The target is an RNA-binding protein, or possibly one domain of it.

Target sequence: MQLLISNLPVDTSNEDVLQLLTEQLGAPAPVEVKVEAGDAGRNAIAYIRYPADTPATLGKVLDDKISGLHYKGHDLDAAVTHNFKD

Starting nanobody, numbered sequentially along its chain: EVQLVESGGGVVQPGGSLRLSCAASGFTDSYPNMYWYRQAAGIERELIASINRHGRKRYVKSVKGRFTISRDNSENTMYLQMNSLRAEDTGLYYCAKRERTFNYYGYYIISSYDYWGQGTLVTVSS

In silico complex, binder last:
């Protein structure tokens, strides 16, 4: 299962995303977090991977908890995805 | 083509109530994440409430228990019911939405662009 978080602050680190997921939202630790620059350079996007055997409901719960969440001055959004392209 | 129009502001006494409306048009997505902000003179806009596309409602501490956000999906209208108003609630109230775009990989992302209404003025004075 793969999760995308958009509209993060520009300076968001992988560790910030891990802390958001595990400590603030109570999610299990993902196997991978990758943070990249967003469109227009004013935000960041996190690409998050969970193990293949992760329950499908985790993605729905995280989407609901993250979408519209006010985080460090930014209103986040989320999507569950199956693939990231290089 | 995208428009957000706030209405329902006015002058009320402390302890009074107002109901604000935000009419949305021109959006391509159904049930977007939407937000109420307010701005007092000389201060940056502050988030006060939000409703996400799943219906989850969030409030900042200063309005929780007094304000209620809601949405009528059949009319594309968001509301803010404001009860027990205080002088410090005086300000210009805006509704807002973030634009969604696709990145060059083809994934959906939120743009850095914001859509704001022009605001509706709320004055709480004795």
């Amino acid at each position: 299962m793969q999760l995308l978080i958009s509209n993060l602050p520009v300076d968001t680190s992988n560790e910030d995303v891990l802390q958001l997921l595990t400590e603030q939202l109570g999610a299990p630790a993902p196997v991978e977090v990758k943070v990249e620059a967003g469109d227009a350079g004013r935000n960041a996007i996190a690409y998050i991977r969970y193990p293949a055997d992760t329950p499908a409901t985790l993605g729905k719960v995280l989407d609901d908890k993250i979408s519209g969440l006010h985080y460090k001055g930014h209103d986040l959004d989320a999507a569950v995805t199956h693939n990231f392209k290089d | 083509e995208v428009q957000l129009v706030e209405s329902g502001g006015g002058v009320v006494q402390p302890g009074g109530s107002l109901r604000l409306s935000c009419a949305a048009s021109g959006f391509t997505d159904s049930y977007p994440n939407m937000y109420w902000y307010r701005q007092a003179a000389g201060i940056e806009r502050e988030l006060i409430a939000s409703i996400n596309r799943h219906g989850r409602k969030r409030y900042v501490k200063s309005v929780k228990g007094r304000f209620t956000i809601s949405r009528d999906n059949s009319e594309n209208t968001m509301y803010l019911q404001m009860n027990s108003l205080r002088a410090e609630d005086t300000g210009l109230y805006y509704c807002a939405k973030r634009e969604r775009t696709f990145n060059y990989y083809g994934y959906y992302i939120i743009s850095s662009y914001d859509y704001w209404g022009q605001g509706t003025l709320v004055t709480v004075s004795s």

All structures and effects on binding here are computed predictions, presumably reasonable but not measured.

## Round 1: Y107 and S112

In the binder's CDR3 loop, Y107 rests against target N83 and F84, while S112 grazes target D39, R42 and N43. How does the Y107->S/S112->Y variant bind compared with the starting design?

Result: It is predicted to bind far more weakly, with no reliable placement on the target. Lost aromatic packing or added bulk at 112 could be responsible. The starting design remains the current lead.

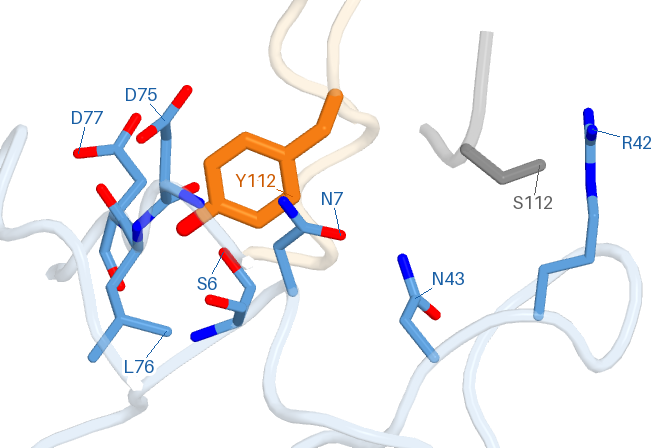
S112->Y is overlaid on the earlier pose, with the old side chain in gray, the new one in orange and target residues, including R42, N43 and D77, in blue. Only one of the repeated predictions is pictured each time, with dashes for its possible hydrogen bonds; the description keeps to bonds found in a majority of the models.

## Round 2: Y105

Binder Y105, also in CDR3, only brushes target Y47. Is Y105->D an upgrade?

Result: No, it is a predicted downgrade, and the binding geometry becomes uncertain. An aromatic ring gives way to a short acid, but so faint a contact does little to explain the loss.

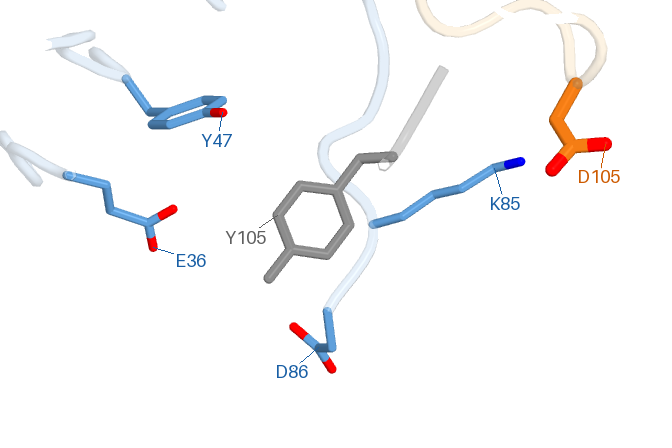
Y105->D is overlaid on the earlier pose near target E36, Y47, K85 and D86.

## Round 3: Y105 and S111

Binder Y105 and S111 lightly touch target Y47 and N43, respectively. Does Y105->D/S111->L damage the interface?

Result: Yes, predicted binding suffers greatly, and no convincing complex emerges. The drop exceeds that of Y105->D alone, suggesting that a bulkier, nonpolar leucine fits poorly in the polar surroundings of 111.

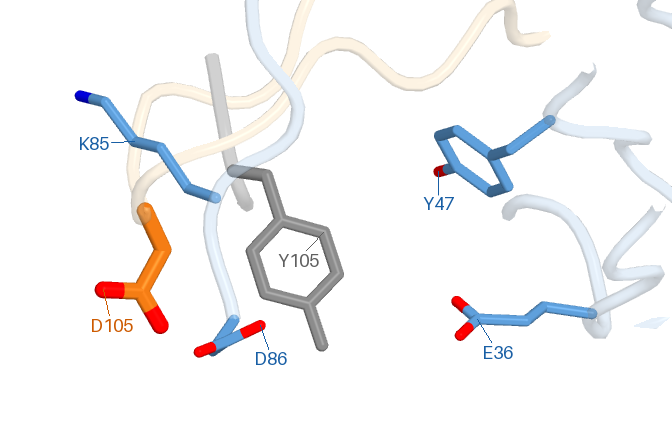
Target Y47, K85 and D86 appear with Y105->D, superimposed on the earlier pose.

## Round 4: R53 and Y105

Binder R53, in CDR2, forms salt bridges with target D63 and D77 and hydrogen bonds to S67 and the A78 backbone. Binder Y105 grazes target Y47. Does R53->Y/Y105->R reduce affinity?

Result: Yes, it sharply reduces predicted affinity and leaves the placement unresolved. Tyrosine cannot reproduce arginine's charge pairing, a plausible cause, though the replacement at 105 may contribute.

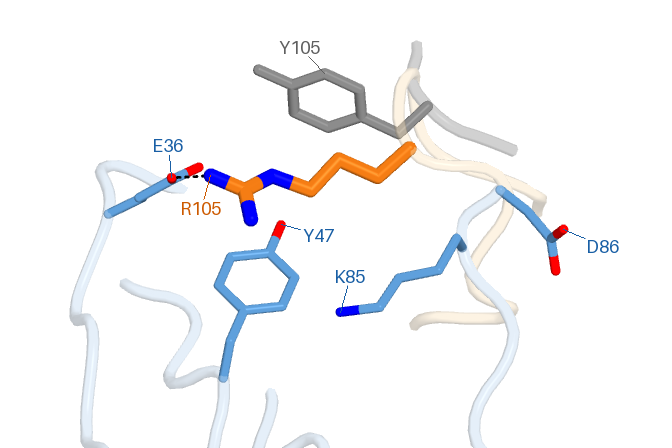
Y105->R is shown with target E36, Y47, K85 and D86.

## Round 5: I109, S111 and S112

Binder I109 lies against target I45. Binder S111 and S112 both skim target N43, and S112 also reaches D39 and R42. How does I109->L/S111->K/S112->R bind compared with the current lead?

Result: It is expected to bind more weakly. Without a dependable complex, the altered hydrophobic shape cannot be separated from the added positive charges.

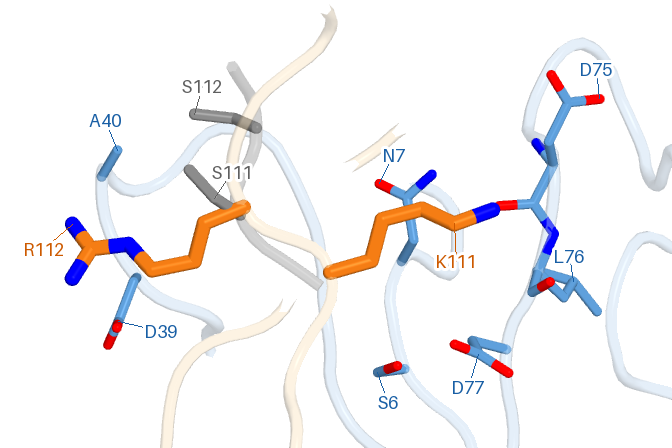
S111->K/S112->R is overlaid on the earlier pose near target S6, N7, D39 and D77.

## Round 6: Y105, Y107 and I110

Binder Y105 brushes target Y47, and Y107 rests on target N83 and F84. Binder I110 contacts target S6 and D77, its backbone hydrogen bonding to S6. Is Y105->D/Y107->E/I110->R an upgrade?

Result: Yes, it is a predicted upgrade and becomes the current lead. The binder shifts, and its D105 backbone bonds to target T81, while E107 and R110 find no lasting partner. Binder N33 gains packing against target G68, and binder T101 gains hydrogen bonds to target S6 and D77. Binder R53 lets go of target D63, S67 and A78.

The benefit may come from this reseating more than from the new side chains' own contacts. Since Y105->D alone is unfavorable, the accompanying replacements appear to matter.

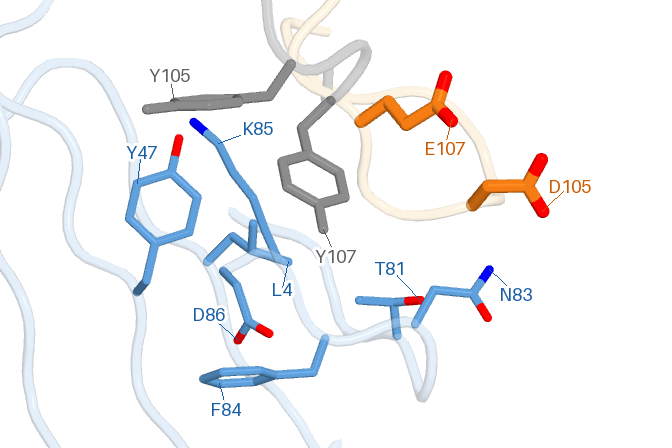
Y105->D/Y107->E is shown with target Y47, T81, N83 and F84.

## Round 7: R58

Binder R58, in CDR2, hydrogen bonds to the backbone of target D64, K65 and S67 and leans on L69. Does R58->Y damage the interface?

Result: Yes, modelled binding suffers badly, with no trustworthy arrangement. Arginine can donate hydrogen bonds to several carbonyls at the end of a helix, a job tyrosine probably cannot take over.

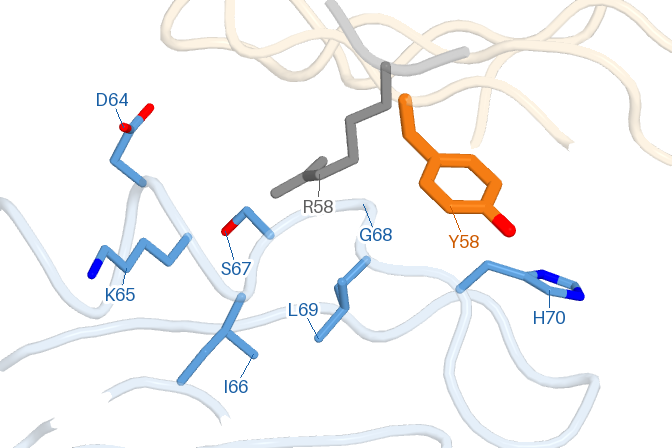
R58->Y is shown beside the target stretch from D64 to H70.

## Round 8: H54, T101 and S111

Binder H54, in CDR2, hydrogen bonds to target D63 and presses against D63 and D64. In CDR3, T101 bonds to target S6 and D77, and S111 now bonds to target D39. Does H54->N/T101->S/S111->N reduce affinity?

Result: Yes, computed affinity falls steeply, and the complex is poorly defined. Each replacement stays polar but changes shape or reach, which may misalign hydrogen bonds. None can be singled out.

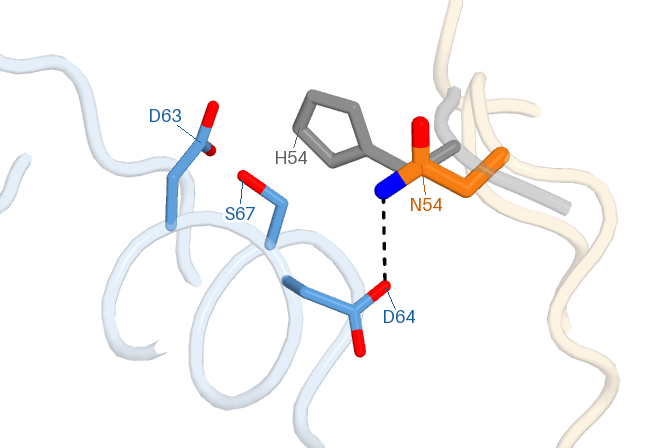
H54->N is shown with target D63, D64 and S67.

## Round 9: E99 and T101

In CDR3, E99 grazes target D77, while T101 hydrogen bonds to target S6 and D77. How does E99->D/T101->S bind compared with the current lead?

Result: It is predicted to bind more tightly and becomes the current lead. Binder D99 still only grazes target D77. Binder S101 keeps the bond to target S6 and its backbone bond to D77, and now nestles against D77. Smaller side chains may let the loop sit closer, but neither replacement is tested alone.

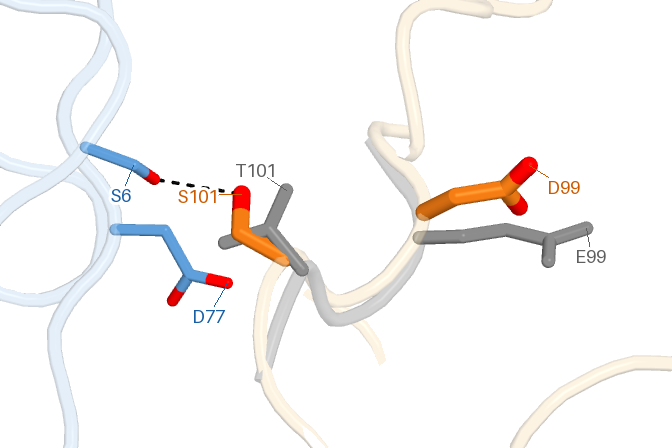
E99->D/T101->S is shown with target S6 and D77.

## Round 10: N52 and S111

Binder N52, in CDR2, hydrogen bonds to the target's D64 side chain and the backbone of D64 and S67. Binder S111 now just brushes target D39. Is N52->H/S111->Y an upgrade?

Result: No, it is a large predicted downgrade with no settled placement. A ring at 52 may disrupt asparagine's compact bonding network, and tyrosine may crowd position 111.

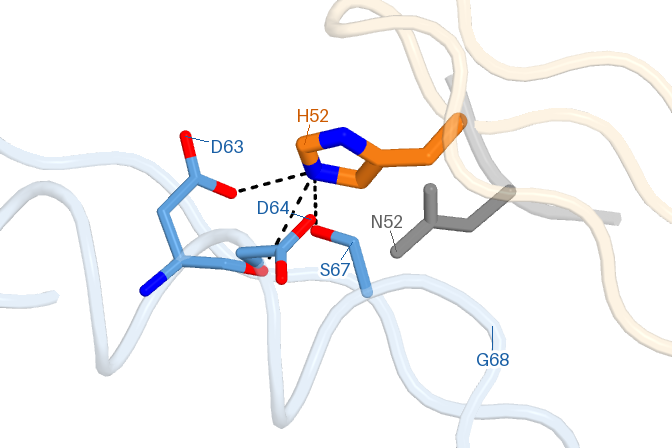
N52->H is shown with target D63, D64, S67 and G68.

## Round 11: D105 and Y108

In CDR3, the D105 backbone bonds to target T81, while Y108 hydrogen bonds to target D39 and covers I45. Does D105->T/Y108->S damage the interface?

Result: Yes, binding is expected to suffer. Binder T105 preserves the backbone bond, but S108 loses target D39 and hardly reaches I45. This suggests that tyrosine's length and ring matter, although the pair does not isolate them.

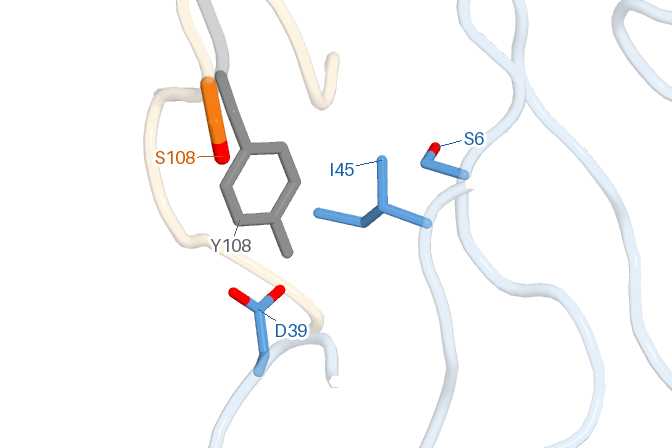
Y108->S is shown with target S6, D39 and I45.

## Round 12: R98

Binder R98, in CDR3, lies against target N7. Does R98->D reduce affinity?

Result: Yes, it greatly reduces predicted affinity, and no clear binding mode remains. Aspartate is probably too short to keep that contact, and its charge may be unwelcome near target D75.

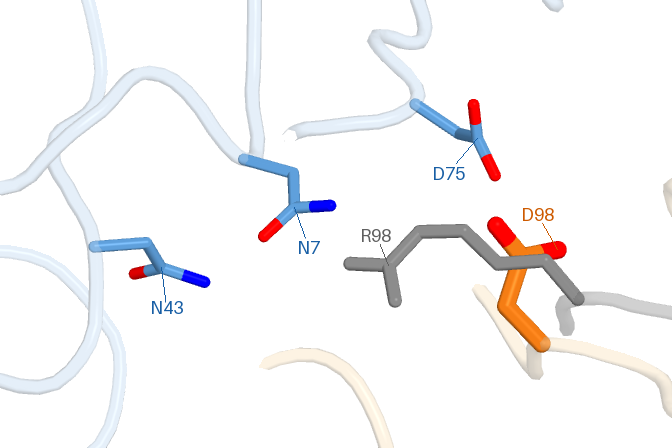
R98->D is shown with target N7, N43 and D75.

## Round 13: Y31

Binder Y31, in CDR1, has no persistent contact with the target. How does the Y31->K variant bind compared with the current lead?

Result: It is modelled to bind more tightly and becomes the current lead. K31 has no lasting partner either, so contacts do not explain the gain. Longer-range attraction to the target's acidic surface is one possibility.

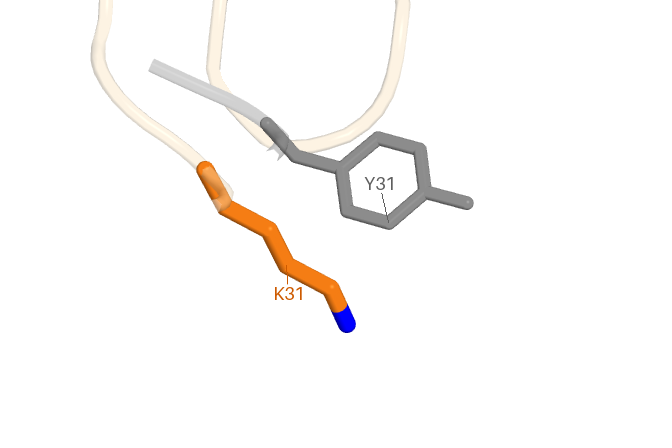
Y31->K is shown with no target residue close enough to draw.

## Round 14: S101, N103 and E107

Binder S101 now hydrogen bonds to both target S6 and D77, while its CDR3 neighbors N103 and E107 lack stable target contacts. Is S101->T/N103->D/E107->Y an upgrade?

Result: No, it is a major predicted downgrade with an uncertain complex. Positions 101 and 107 regain their starting residues, which may no longer suit the loop, but the new acid at 103 could also be responsible.

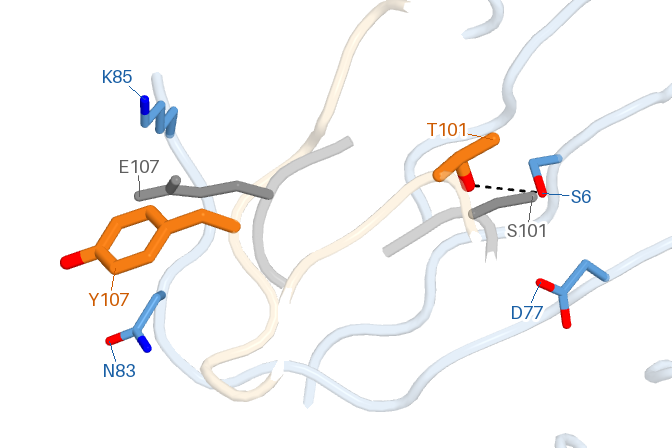
S101->T/E107->Y is shown with target S6, D77, N83 and K85.

## Round 15: R56, F102 and D105

Binder R56, in CDR2, forms a salt bridge with target D64. In CDR3, F102 sits among target L4, I5, S6, I45, A78 and A79, and D105 now skims target T81. Does R56->N/F102->Y/D105->T damage the interface?

Result: Yes, predicted binding suffers severely, with no credible placement. Losing the salt bridge and pushing a hydroxyl into a mostly nonpolar patch are both plausible costs.

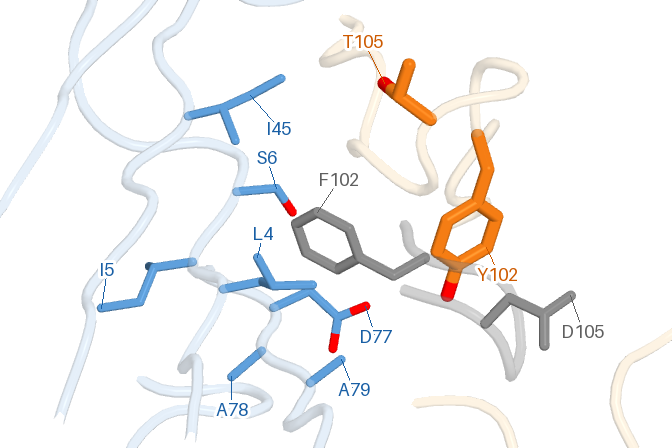
F102->Y/D105->T is overlaid on the earlier pose near target L4, I5, I45, A78 and A79.

## Round 16: Y35

Binder Y35, in CDR1, rests against target G68 and D75. Does Y35->K reduce affinity?

Result: Yes, it strongly reduces computed affinity. Binder K35 makes a salt bridge with target D75 but loses G68, while binder F102 gains contact with target D77. A new charge pair apparently cannot make up for a broad ring lying against glycine.

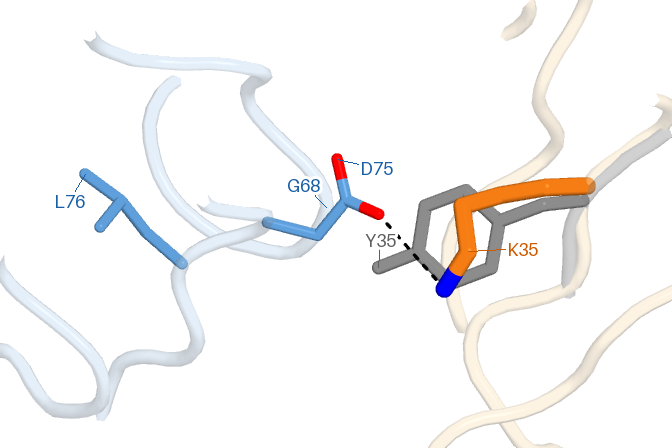
Y35->K is shown with target G68, D75 and L76.

## Round 17: S101 and R110

Binder S101 bonds to target S6 and D77, while R110 grazes target G38 and D39. How does S101->R/R110->H bind compared with the current lead?

Result: It is predicted to bind far more weakly. Binder R101 has no stable partner, and H110 settles against target S6 and N7. Binder F102 loses target L4 and S6, and binder N33 trades target G68 for S67. New contacts from binder R100 to target A78 and binder Y108 to target L4 do not compensate. Arginine may be too large for position 101, though either replacement could drive the rearrangement.

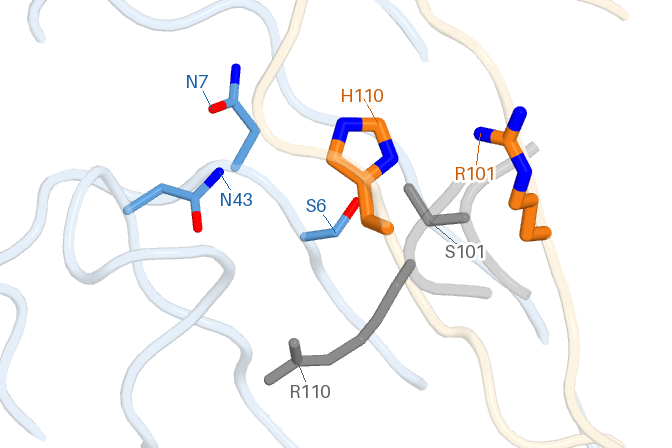
S101->R/R110->H is shown near target S6, N7 and N43, with the old binder overlaid on the new pose.

## Round 18: R53 and R110

Binder R53 retains its salt bridge with target D77, and R110 lightly touches target G38 and D39. Is R53->S/R110->F an upgrade?

Result: No, it is a steep predicted downgrade, without a well-defined complex. Both replacements remove positive charge near target acids, and the lost salt bridge is a likely contributor.

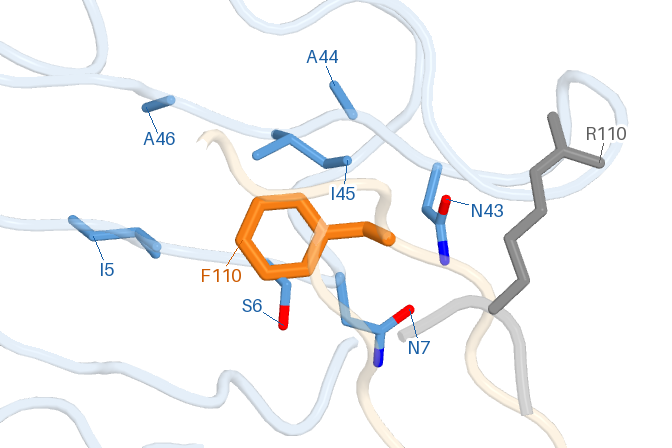
R110->F is overlaid on the earlier pose near target S6, N7, N43 and I45.

## Round 19: R58, G106 and R110

Binder R58 bonds to the target backbone at D64, K65 and S67 and leans on L69. In CDR3, G106 skims target L4 and T81, and R110 skims target G38 and D39. Does R58->K/G106->N/R110->Q damage the interface?

Result: Yes, binding is expected to suffer greatly, and the placement is unreliable. Lysine keeps the charge at 58 but lacks arginine's broad spread of hydrogen bond donors, which would fit round 7. Lost flexibility at 106 or lost charge at 110 may also count.

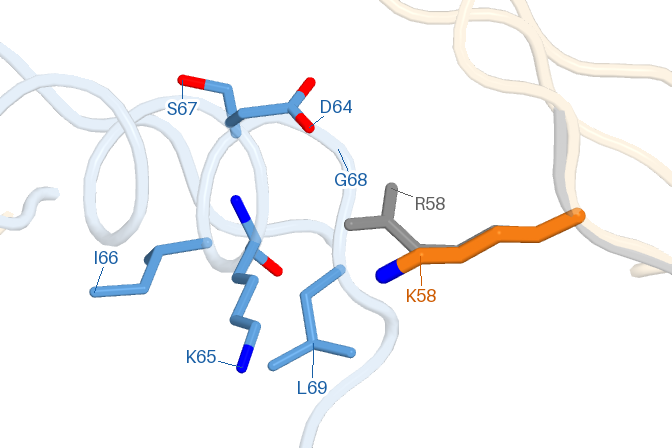
R58->K is overlaid on the earlier pose near target D64, K65, S67 and L69.

## What the predictions favor

The best design is the lead from round 13, carrying Y31->K/E99->D/T101->S/Y105->D/Y107->E/I110->R. Its interface is confidently modelled, and it is predicted to bind far better than the starting design.

Final sequence: EVQLVESGGGVVQPGGSLRLSCAASGFTDSKPNMYWYRQAAGIERELIASINRHGRKRYVKSVKGRFTISRDNSENTMYLQMNSLRAEDTGLYYCAKRDRSFNYDGEYIRSSYDYWGQGTLVTVSS

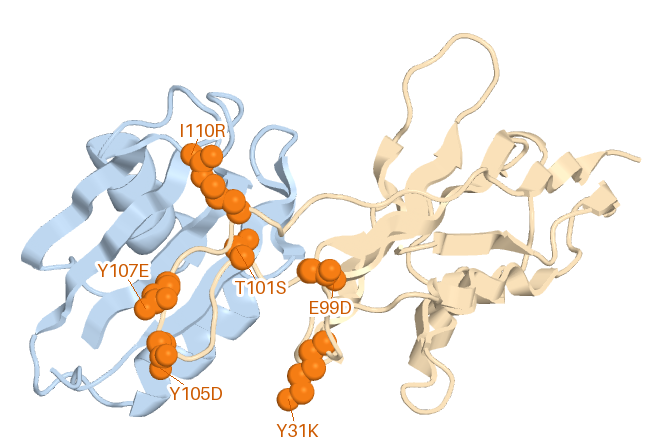
The final complex shows the target in pale blue and the binder in pale orange, with side chains that differ from the start as orange spheres.

Around the target's helix end, D63 to S67, the predictions favor hydrogen bond donors and positive charge, supplied by binder N52, H54, R56 and R58. Target D77 is held by binder N33, R53 and a small hydroxyl side chain at 101. Binder Y35 lays a ring over target G68 and D75, while framework residues Y37 and L47 meet target D75 and H70, respectively.

In CDR3, the favored arrangement puts nonpolar F102 on the target's hydrophobic strand surface, aromatic Y108 between target D39 and I45, and long, basic R98 against target N7. Single replacements most directly support keeping binder Y35, R58 and R98; the case for the other contact residues rests on modelled contacts and combined replacements.

The predictions disfavor trading the ring at binder position 35 for a salt bridge, putting an acid at 98 or removing the CDR2 arginines. Variants with added bulk at 52, 101 or 111 also fare poorly, though always alongside other changes. Predicted gains come from designs that keep the central residues, or trim them gently, while changing the loop positions around them.